Researcher: An arginine on a loop stands out at this site on the DUF971 domain-containing protein from Paraburkholderia, and a nanobody meets it with several aspartates.

The target sequence is: MNTPLEVRNAPDALSLVWPSGETQRFAHADLRRACPCAACRSARLGGNTLEIAEAIRVREIAPMGYGVQLVFSDGHDRGIFPWRWFEQFDARR

The starting nanobody is: QVQLQESGGGLVQAGGSLRLSCAASGNTDDDDPVGWYRQAPGKEREFVAAILWGDETYYADSVKGRFTISRDNAKNTVYLQMNSLKPEDTAVYYCASDNLRYWGQGTQVTVSS

Predicted structure:
Amino acid sequence: MNTPLEVRNAPDALSLVWPSGETQRFAHADLRRACPCAACRSARLGGNTLEIAEAIRVREIAPMGYGVQLVFSDGHDRGIFPWRWFEQFDARR
Amino acid sequence: QVQLQESGGGLVQAGGSLRLSCAASGNTDDDDPVGWYRQAPGKEREFVAAILWGDETYYADSVKGRFTISRDNAKNTVYLQMNSLKPEDTAVYYCASDNLRYWGQGTQVTVSS
């Protein structure tokens, strides 16, 4: 399993540094909109757009062994983001 | 409130197999991620395997190809099939759910050489 060397929570973005030297950056709101938990996926598949404040922040990052749990400033704590999720996501946009 | 109960641990010789069960009761959600973690004496608890929503599975590198996690939602039970056991797999195995909020009491696995 490919695991980042560093996960850094900056005021404007979450950054990951990979063993390859590649760095990804994710705006906090983008992470919240893309949350892979069951409720969030179901809402997206049903065509619903989540109302996400621009000021939303990742408040906590907890290691899970295969990725991280992200706790957001709106109280949403159901999101577990596997390392594979980050590897498959094109964050350069 | 969720309660988790592990079972299936025991003493086994190296190369043997065991199947652990994690039975959930209380206010359970069928899609909640469940993970197995283990802790040997004097060591930090480490990740073993997890099953997420949509039955996506993840394994620690040390157990890949030997362990298989699965879920039976009708029984509210998650299984860990452990094959080709090694002495270094000796630990108390814990299951956890709801972002590591709920933990079982643990089941001892001892692998003798």
């Amino acid at each position: 399993m490919n695991t980042p060397l560093e996960v850094r929570n900056a005021p404007d973005a979450l950054s990951l540094v990979w063993p390859s030297g590649e760095t990804q950056r994710f705006a906090h709101a983008d992470l919240r909109r893309a949350c892979p938990c069951a409720a969030c996926r179901s809402a997206r598949l049903g065509g619903n757009t989540l109302e996400i404040a621009e000021a939303i922040r990742v408040r906590e990052i907890a290691p899970m062994g295969y990725g991280v749990q992200l706790v957001f400033s709106d109280g949403h704590d159901r999101g577990i983001f596997p390392w594979r999720w980050f590897e498959q996501f094109d964050a350069r946009r | 409130q969720v309660q988790l109960q592990e079972s299936g641990g025991g003493l086994v010789q190296a190369g043997g197999s065991l199947r652990l069960s994690c039975a959930a009761s209380g206010n359970t959600d069928d899609d909640d991620p469940v993970g197995w973690y283990r802790q040997a004496p004097g060591k930090e608890r480490e990740f073993v395997a997890a099953i997420l929503w949509g039955d996506e599975t993840y394994y620690a590198d040390s157990v890949k190809g030997r362990f298989t996690i699965s879920r039976d939602n009708a029984k509210n039970t998650v299984y860990l099939q452990m094959n080709s056991l090694k002495p270094e797999d000796t630990a108390v195995y814990y299951c956890a759910s709801d972002n590591l909020r709920y933990w079982g009491q643990g089941t001892q696995v001892t692998v003798s050489s």

Modeller: That is target R78, numbering each chain sequentially rather than by an antibody scheme. It forms salt bridges with binder D29, D32 and D98, while binder F47, A50, L52 and Y58 gather around target Y66. All structures and outcomes here are predictions, and real binding may differ.

Researcher: What does L100R do in the binder's CDR3, where leucine rests against target M64?

Modeller: Predicted affinity is higher, making this the best design so far. R100 lies near target R78, a like charge that hardly explains the gain. The benefit may be indirect: binder D98 leaves R78 to contact target M64 and hydrogen-bond with Y66.

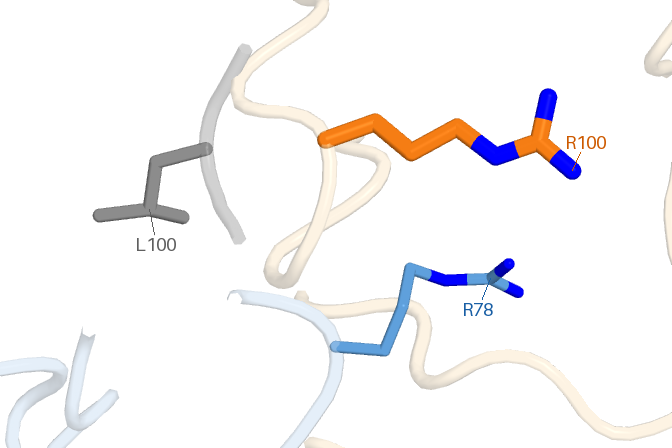
L100R beside target R78, with the old binder overlaid on the new pose, the old side chain gray, the new orange and target residues blue. Only one of the repeated predictions is pictured each time, with dashes for its possible hydrogen bonds; some don't hold up in repeat predictions, and the text doesn't count them.

Researcher: Keeping R100, what about D32S+W53Y? D32 pairs with target R78, and W53 covers target P36, C37, A38, G79 and I80.

Modeller: That is a large predicted loss. S32 has no lasting contact, and Y53 reaches only P36 and C37. Losing either the charge pair or the broad ring could be responsible.

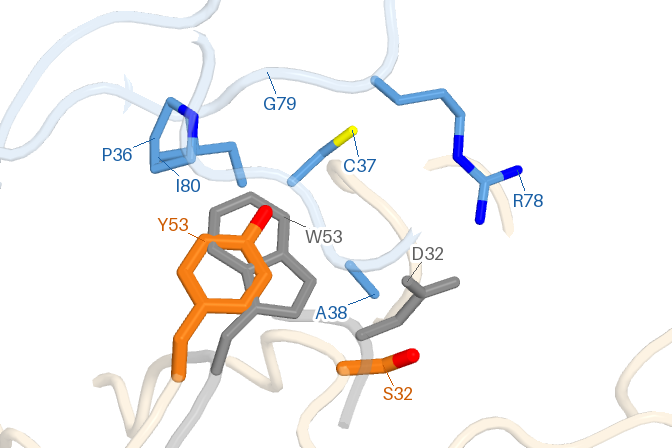
D32S+W53Y with target P36, C37, A38, R78, G79 and I80.

Researcher: And W53Y alone, replacing that same tryptophan?

Modeller: It is predicted to impair binding, though less severely, suggesting D32S added harm. Tyrosine hydrogen-bonds to the target backbone at R78 and I80, apparently too little compensation here for covering less surface.

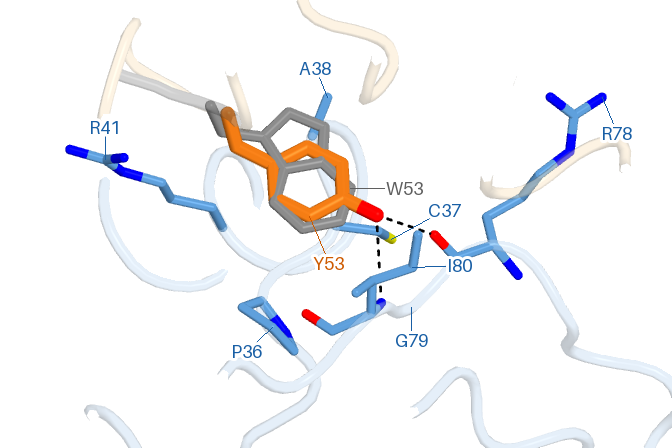
W53Y with target P36, C37, A38, R41 and R78 to I80.

Researcher: Binder N99 lies against target R78 and I80 and makes backbone hydrogen bonds involving Q69 and R78. How does N99D fare?

Modeller: Predicted affinity is much lower. D99 touches Q69 but loses those bonds, and its negative charge sits near target D77, which probably repels it.

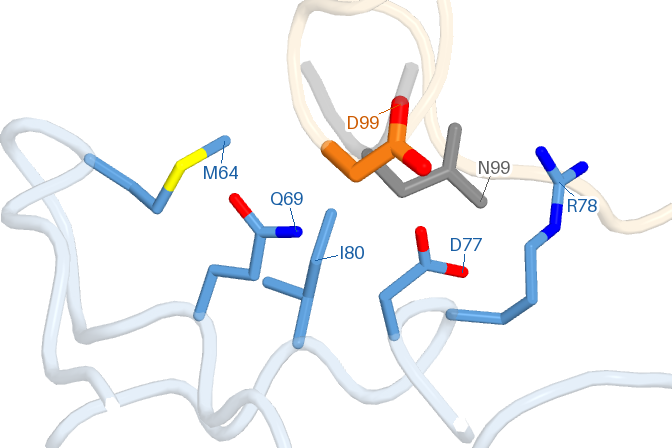
N99D with target M64, Q69, D77, R78 and I80.

Researcher: What of D32Y+G54E? D32 has its bridge to target R78, while G54 has no stable partner.

Modeller: The pair is predicted to be harmful. E54 gains a salt bridge with target R41, but Y32 only grazes R78. The exchange may be unequal, though neither mutation is isolated.

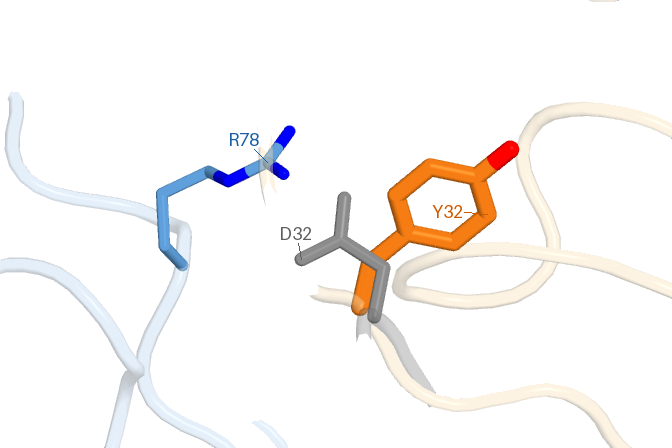
D32Y beside target R78.

Researcher: In CDR2, T57 makes no regular contact and Y59 just brushes target M1. What happens with T57S+Y59K?

Modeller: It is a poorer predicted binder. Their own contacts hardly change and offer no explanation, although binder D98 loses its hold on target M64 and Y66.

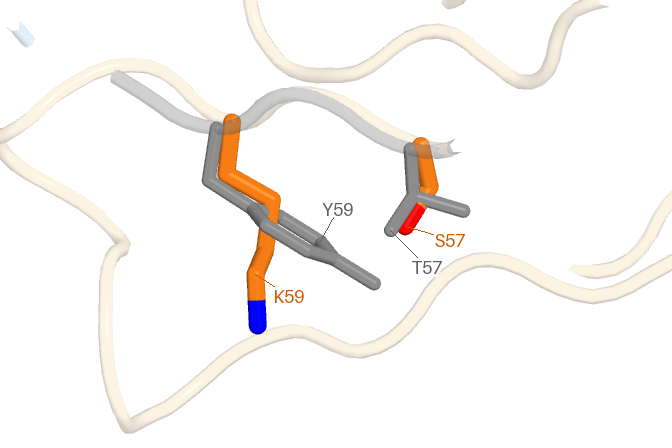
T57S+Y59K, with no target residue near enough to draw.

Researcher: How about D32Q by itself, at the aspartate bridging to target R78?

Modeller: Predicted affinity drops. Glutamine still hydrogen-bonds to R78 but is neutral. Every replacement of D32 has come with a loss, suggesting its charge matters in this design.

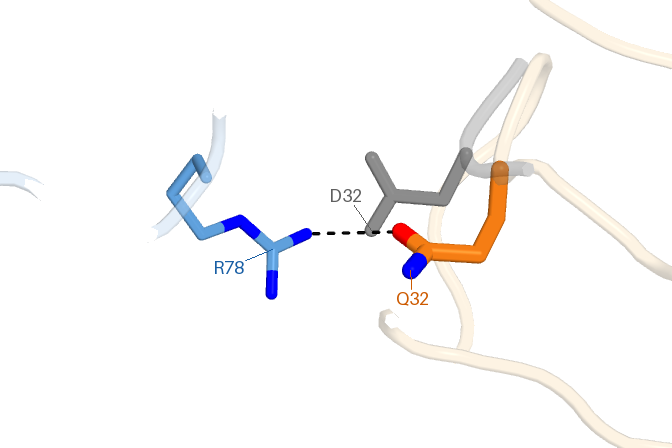
D32Q beside target R78.

Researcher: And N99S, at the asparagine bonded to target Q69 and R78?

Modeller: It is predicted to be harmless, without a gain, so N99 stays. Serine keeps the backbone hydrogen bond to Q69 and still touches R78. A small, neutral polar residue seems sufficient.

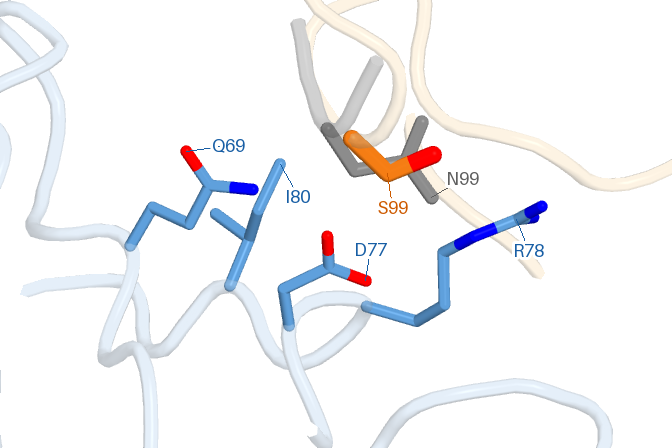
N99S with target Q69, D77, R78 and I80.

Researcher: What does W53Y+G54I do, changing the tryptophan over target P36 and I80 together with the uninvolved glycine?

Modeller: Together they are predicted to improve binding, and both join R100 in the best design so far. Y53 now hydrogen-bonds to the backbone of target P36 and lies against C37, A38 and R41. I54 only skims R41. Since W53Y alone was a predicted loss, replacing the flexible glycine may reposition the tyrosine.

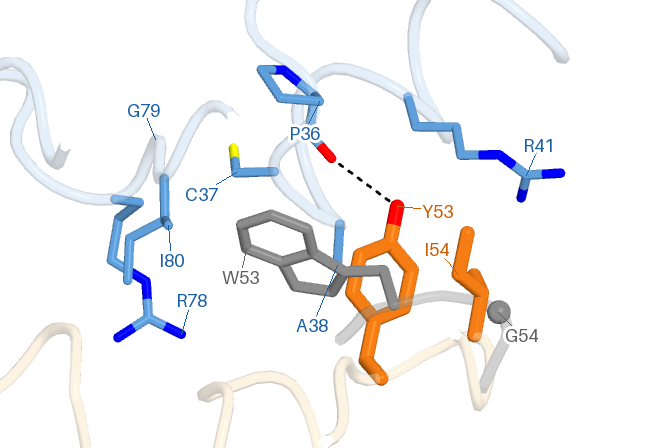
W53Y+G54I with target P36, C37, A38, R41 and R78 to I80.

Researcher: From there, what about Y59F+N99L? Y59 grazes target M1, and N99 hydrogen-bonds with target Q69, D77 and R78.

Modeller: The result is a predicted loss. F59 still grazes M1. L99 touches Q69, D77, R78 and I80 without hydrogen bonds, perhaps a poor trade in such polar surroundings.

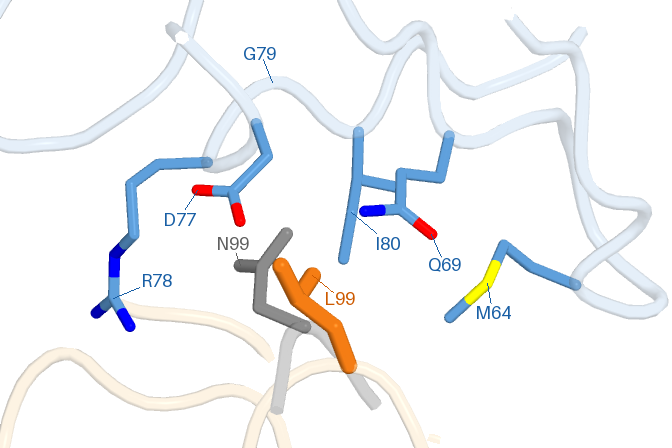
N99L with target M64, Q69 and D77 to I80.

Researcher: And Y59F alone, given tyrosine's faint contact with target M1?

Modeller: It is predicted to be very harmful. That faint contact persists, while binder D98 and N99 lose their hydrogen bonds to target Y66 and Q69. The hydroxyl might support the binder's shape, but the local contacts do not explain it.

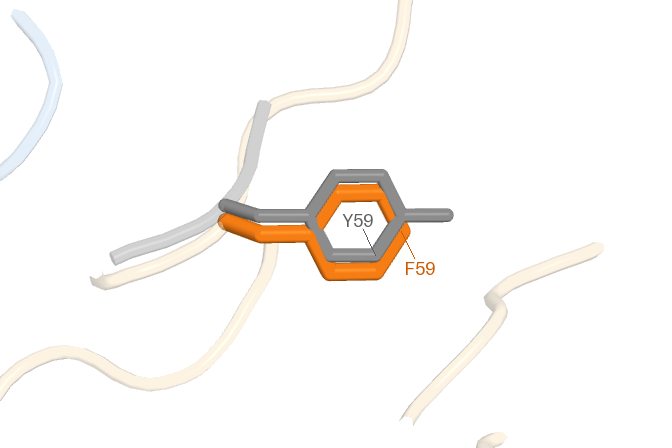
Y59F, with no target residue near enough to draw.

Researcher: What about T28I+Y59F, which also changes a CDR1 threonine lacking any steady partner?

Modeller: Predicted affinity is again far lower. I28 finds no partner either, and binder N99 and R101 lose their bonds to target Q69. Y59F alone could account for the damage.

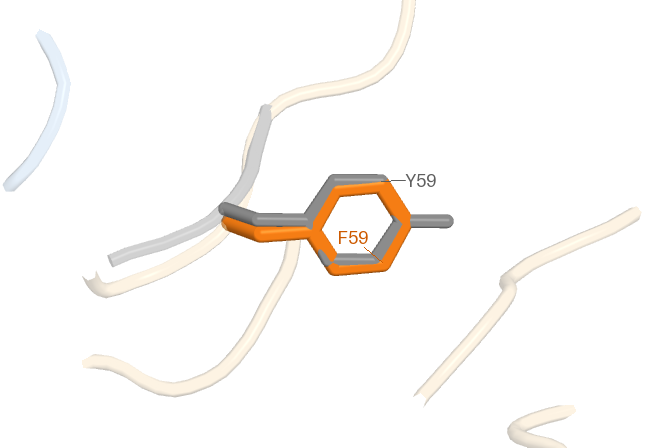
Y59F, again with no target residue in drawing range.

Researcher: What does Y53W do with I54 present? The tyrosine bonds to target P36 and touches C37, A38 and R41.

Modeller: This reversal is predicted to impair binding. Tryptophan covers P36, C37, A38 and I80 but loses the hydrogen bond and the R41 contact. The preferred ring therefore appears to depend on its neighbour.

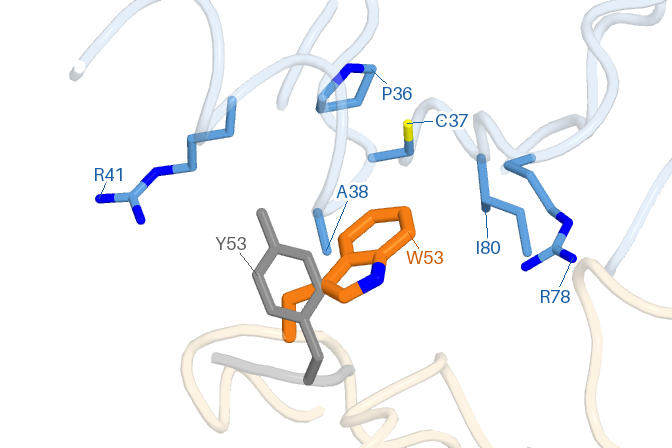
Y53W with target P36, C37, A38, R41, R78 and I80.

Researcher: How does T28I+N99L fare, replacing the idle threonine and the asparagine bonded to target Q69, D77 and R78?

Modeller: It gives a poorer predicted binder. I28 stays unengaged, and L99 again substitutes nonpolar contact for hydrogen bonds. That is a plausible cause, although N99L is not isolated.

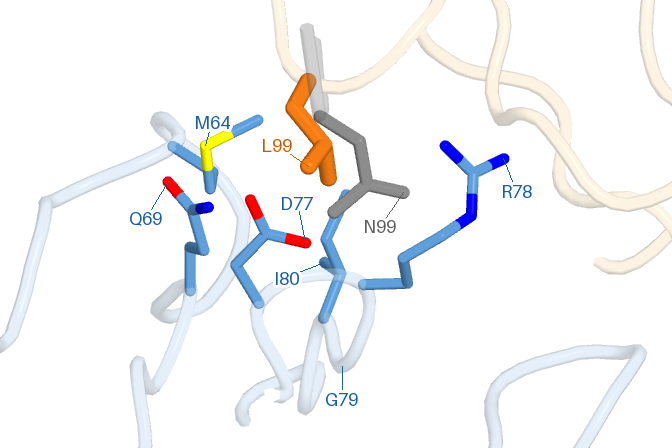
N99L with target M64, Q69 and D77 to I80.

Researcher: Binder A50 touches target Y66, and binder Y58 lies against Y66, P82 and R84. What of A50S+Y58E?

Modeller: The predicted loss is large, and the binder cannot be placed reliably, so new contacts are unknown. Both mutations add polarity and one removes an aromatic ring, which probably disrupts the packing around Y66.

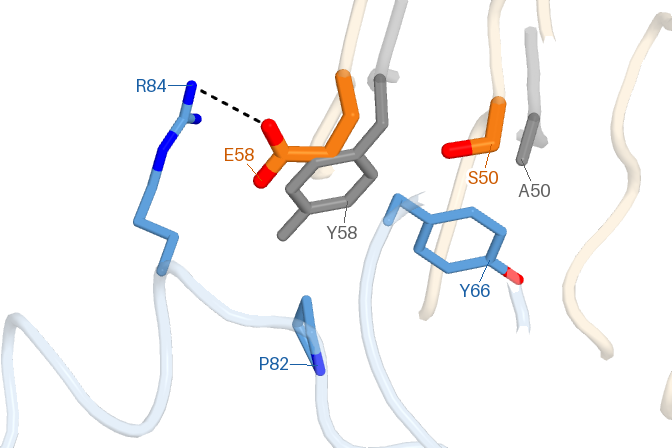
A50S+Y58E with target Y66, P82 and R84.

Researcher: And D98T, where aspartate contacts target M64 and hydrogen-bonds to Y66?

Modeller: It is predicted to be strongly harmful. Threonine loses both contacts and only brushes target R78. Its short, branched side chain presumably cannot stand in for the carboxylate.

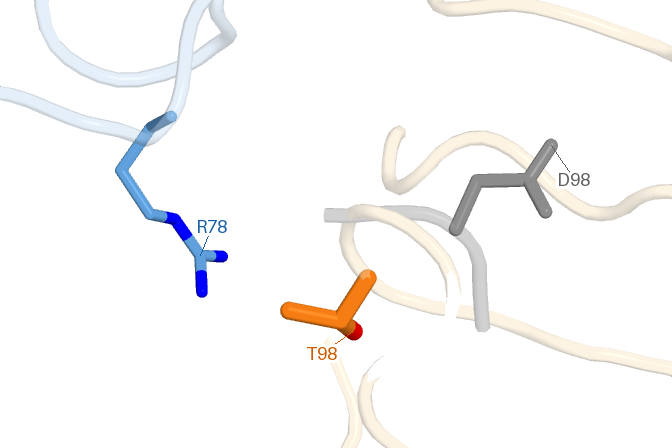
D98T beside target R78, with the old binder overlaid on the new pose.

Researcher: Which design is best overall, and what does this target want?

Modeller: W53Y+G54I+L100R is a better predicted binder than the start, with moderate confidence in its interface.

Its sequence is: QVQLQESGGGLVQAGGSLRLSCAASGNTDDDDPVGWYRQAPGKEREFVAAILYIDETYYADSVKGRFTISRDNAKNTVYLQMNSLKPEDTAVYYCASDNRRYWGQGTQVTVSS

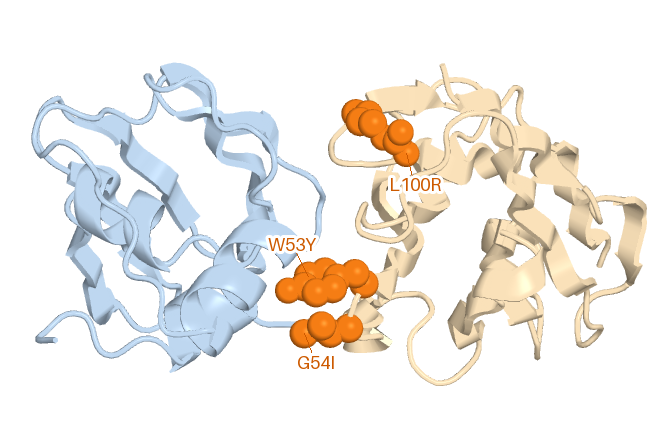
The final complex, with the target pale blue, the binder pale orange and the mutated side chains as orange spheres.

The predictions favor a largely nonpolar surround for target Y66, supplied by binder F47, A50, L52 and Y58, with D98 providing a hydrogen bond. Against target P36 to R41, they favor Y53 paired with I54. Near target Q69, D77 and R78, binder position 99 suits neutral, polar asparagine or serine, and arginine is preferred to leucine at 100, perhaps indirectly.

Acidic CDR1 residues complement target R78. Binder D29 holds that salt bridge in the final design, and replacing D32 was unfavorable in the earlier one. The predictions argue against a negative charge at 99, threonine at 98 and making 50 and 58 more polar together. They also favor keeping binder Y59, even though it hardly meets the target.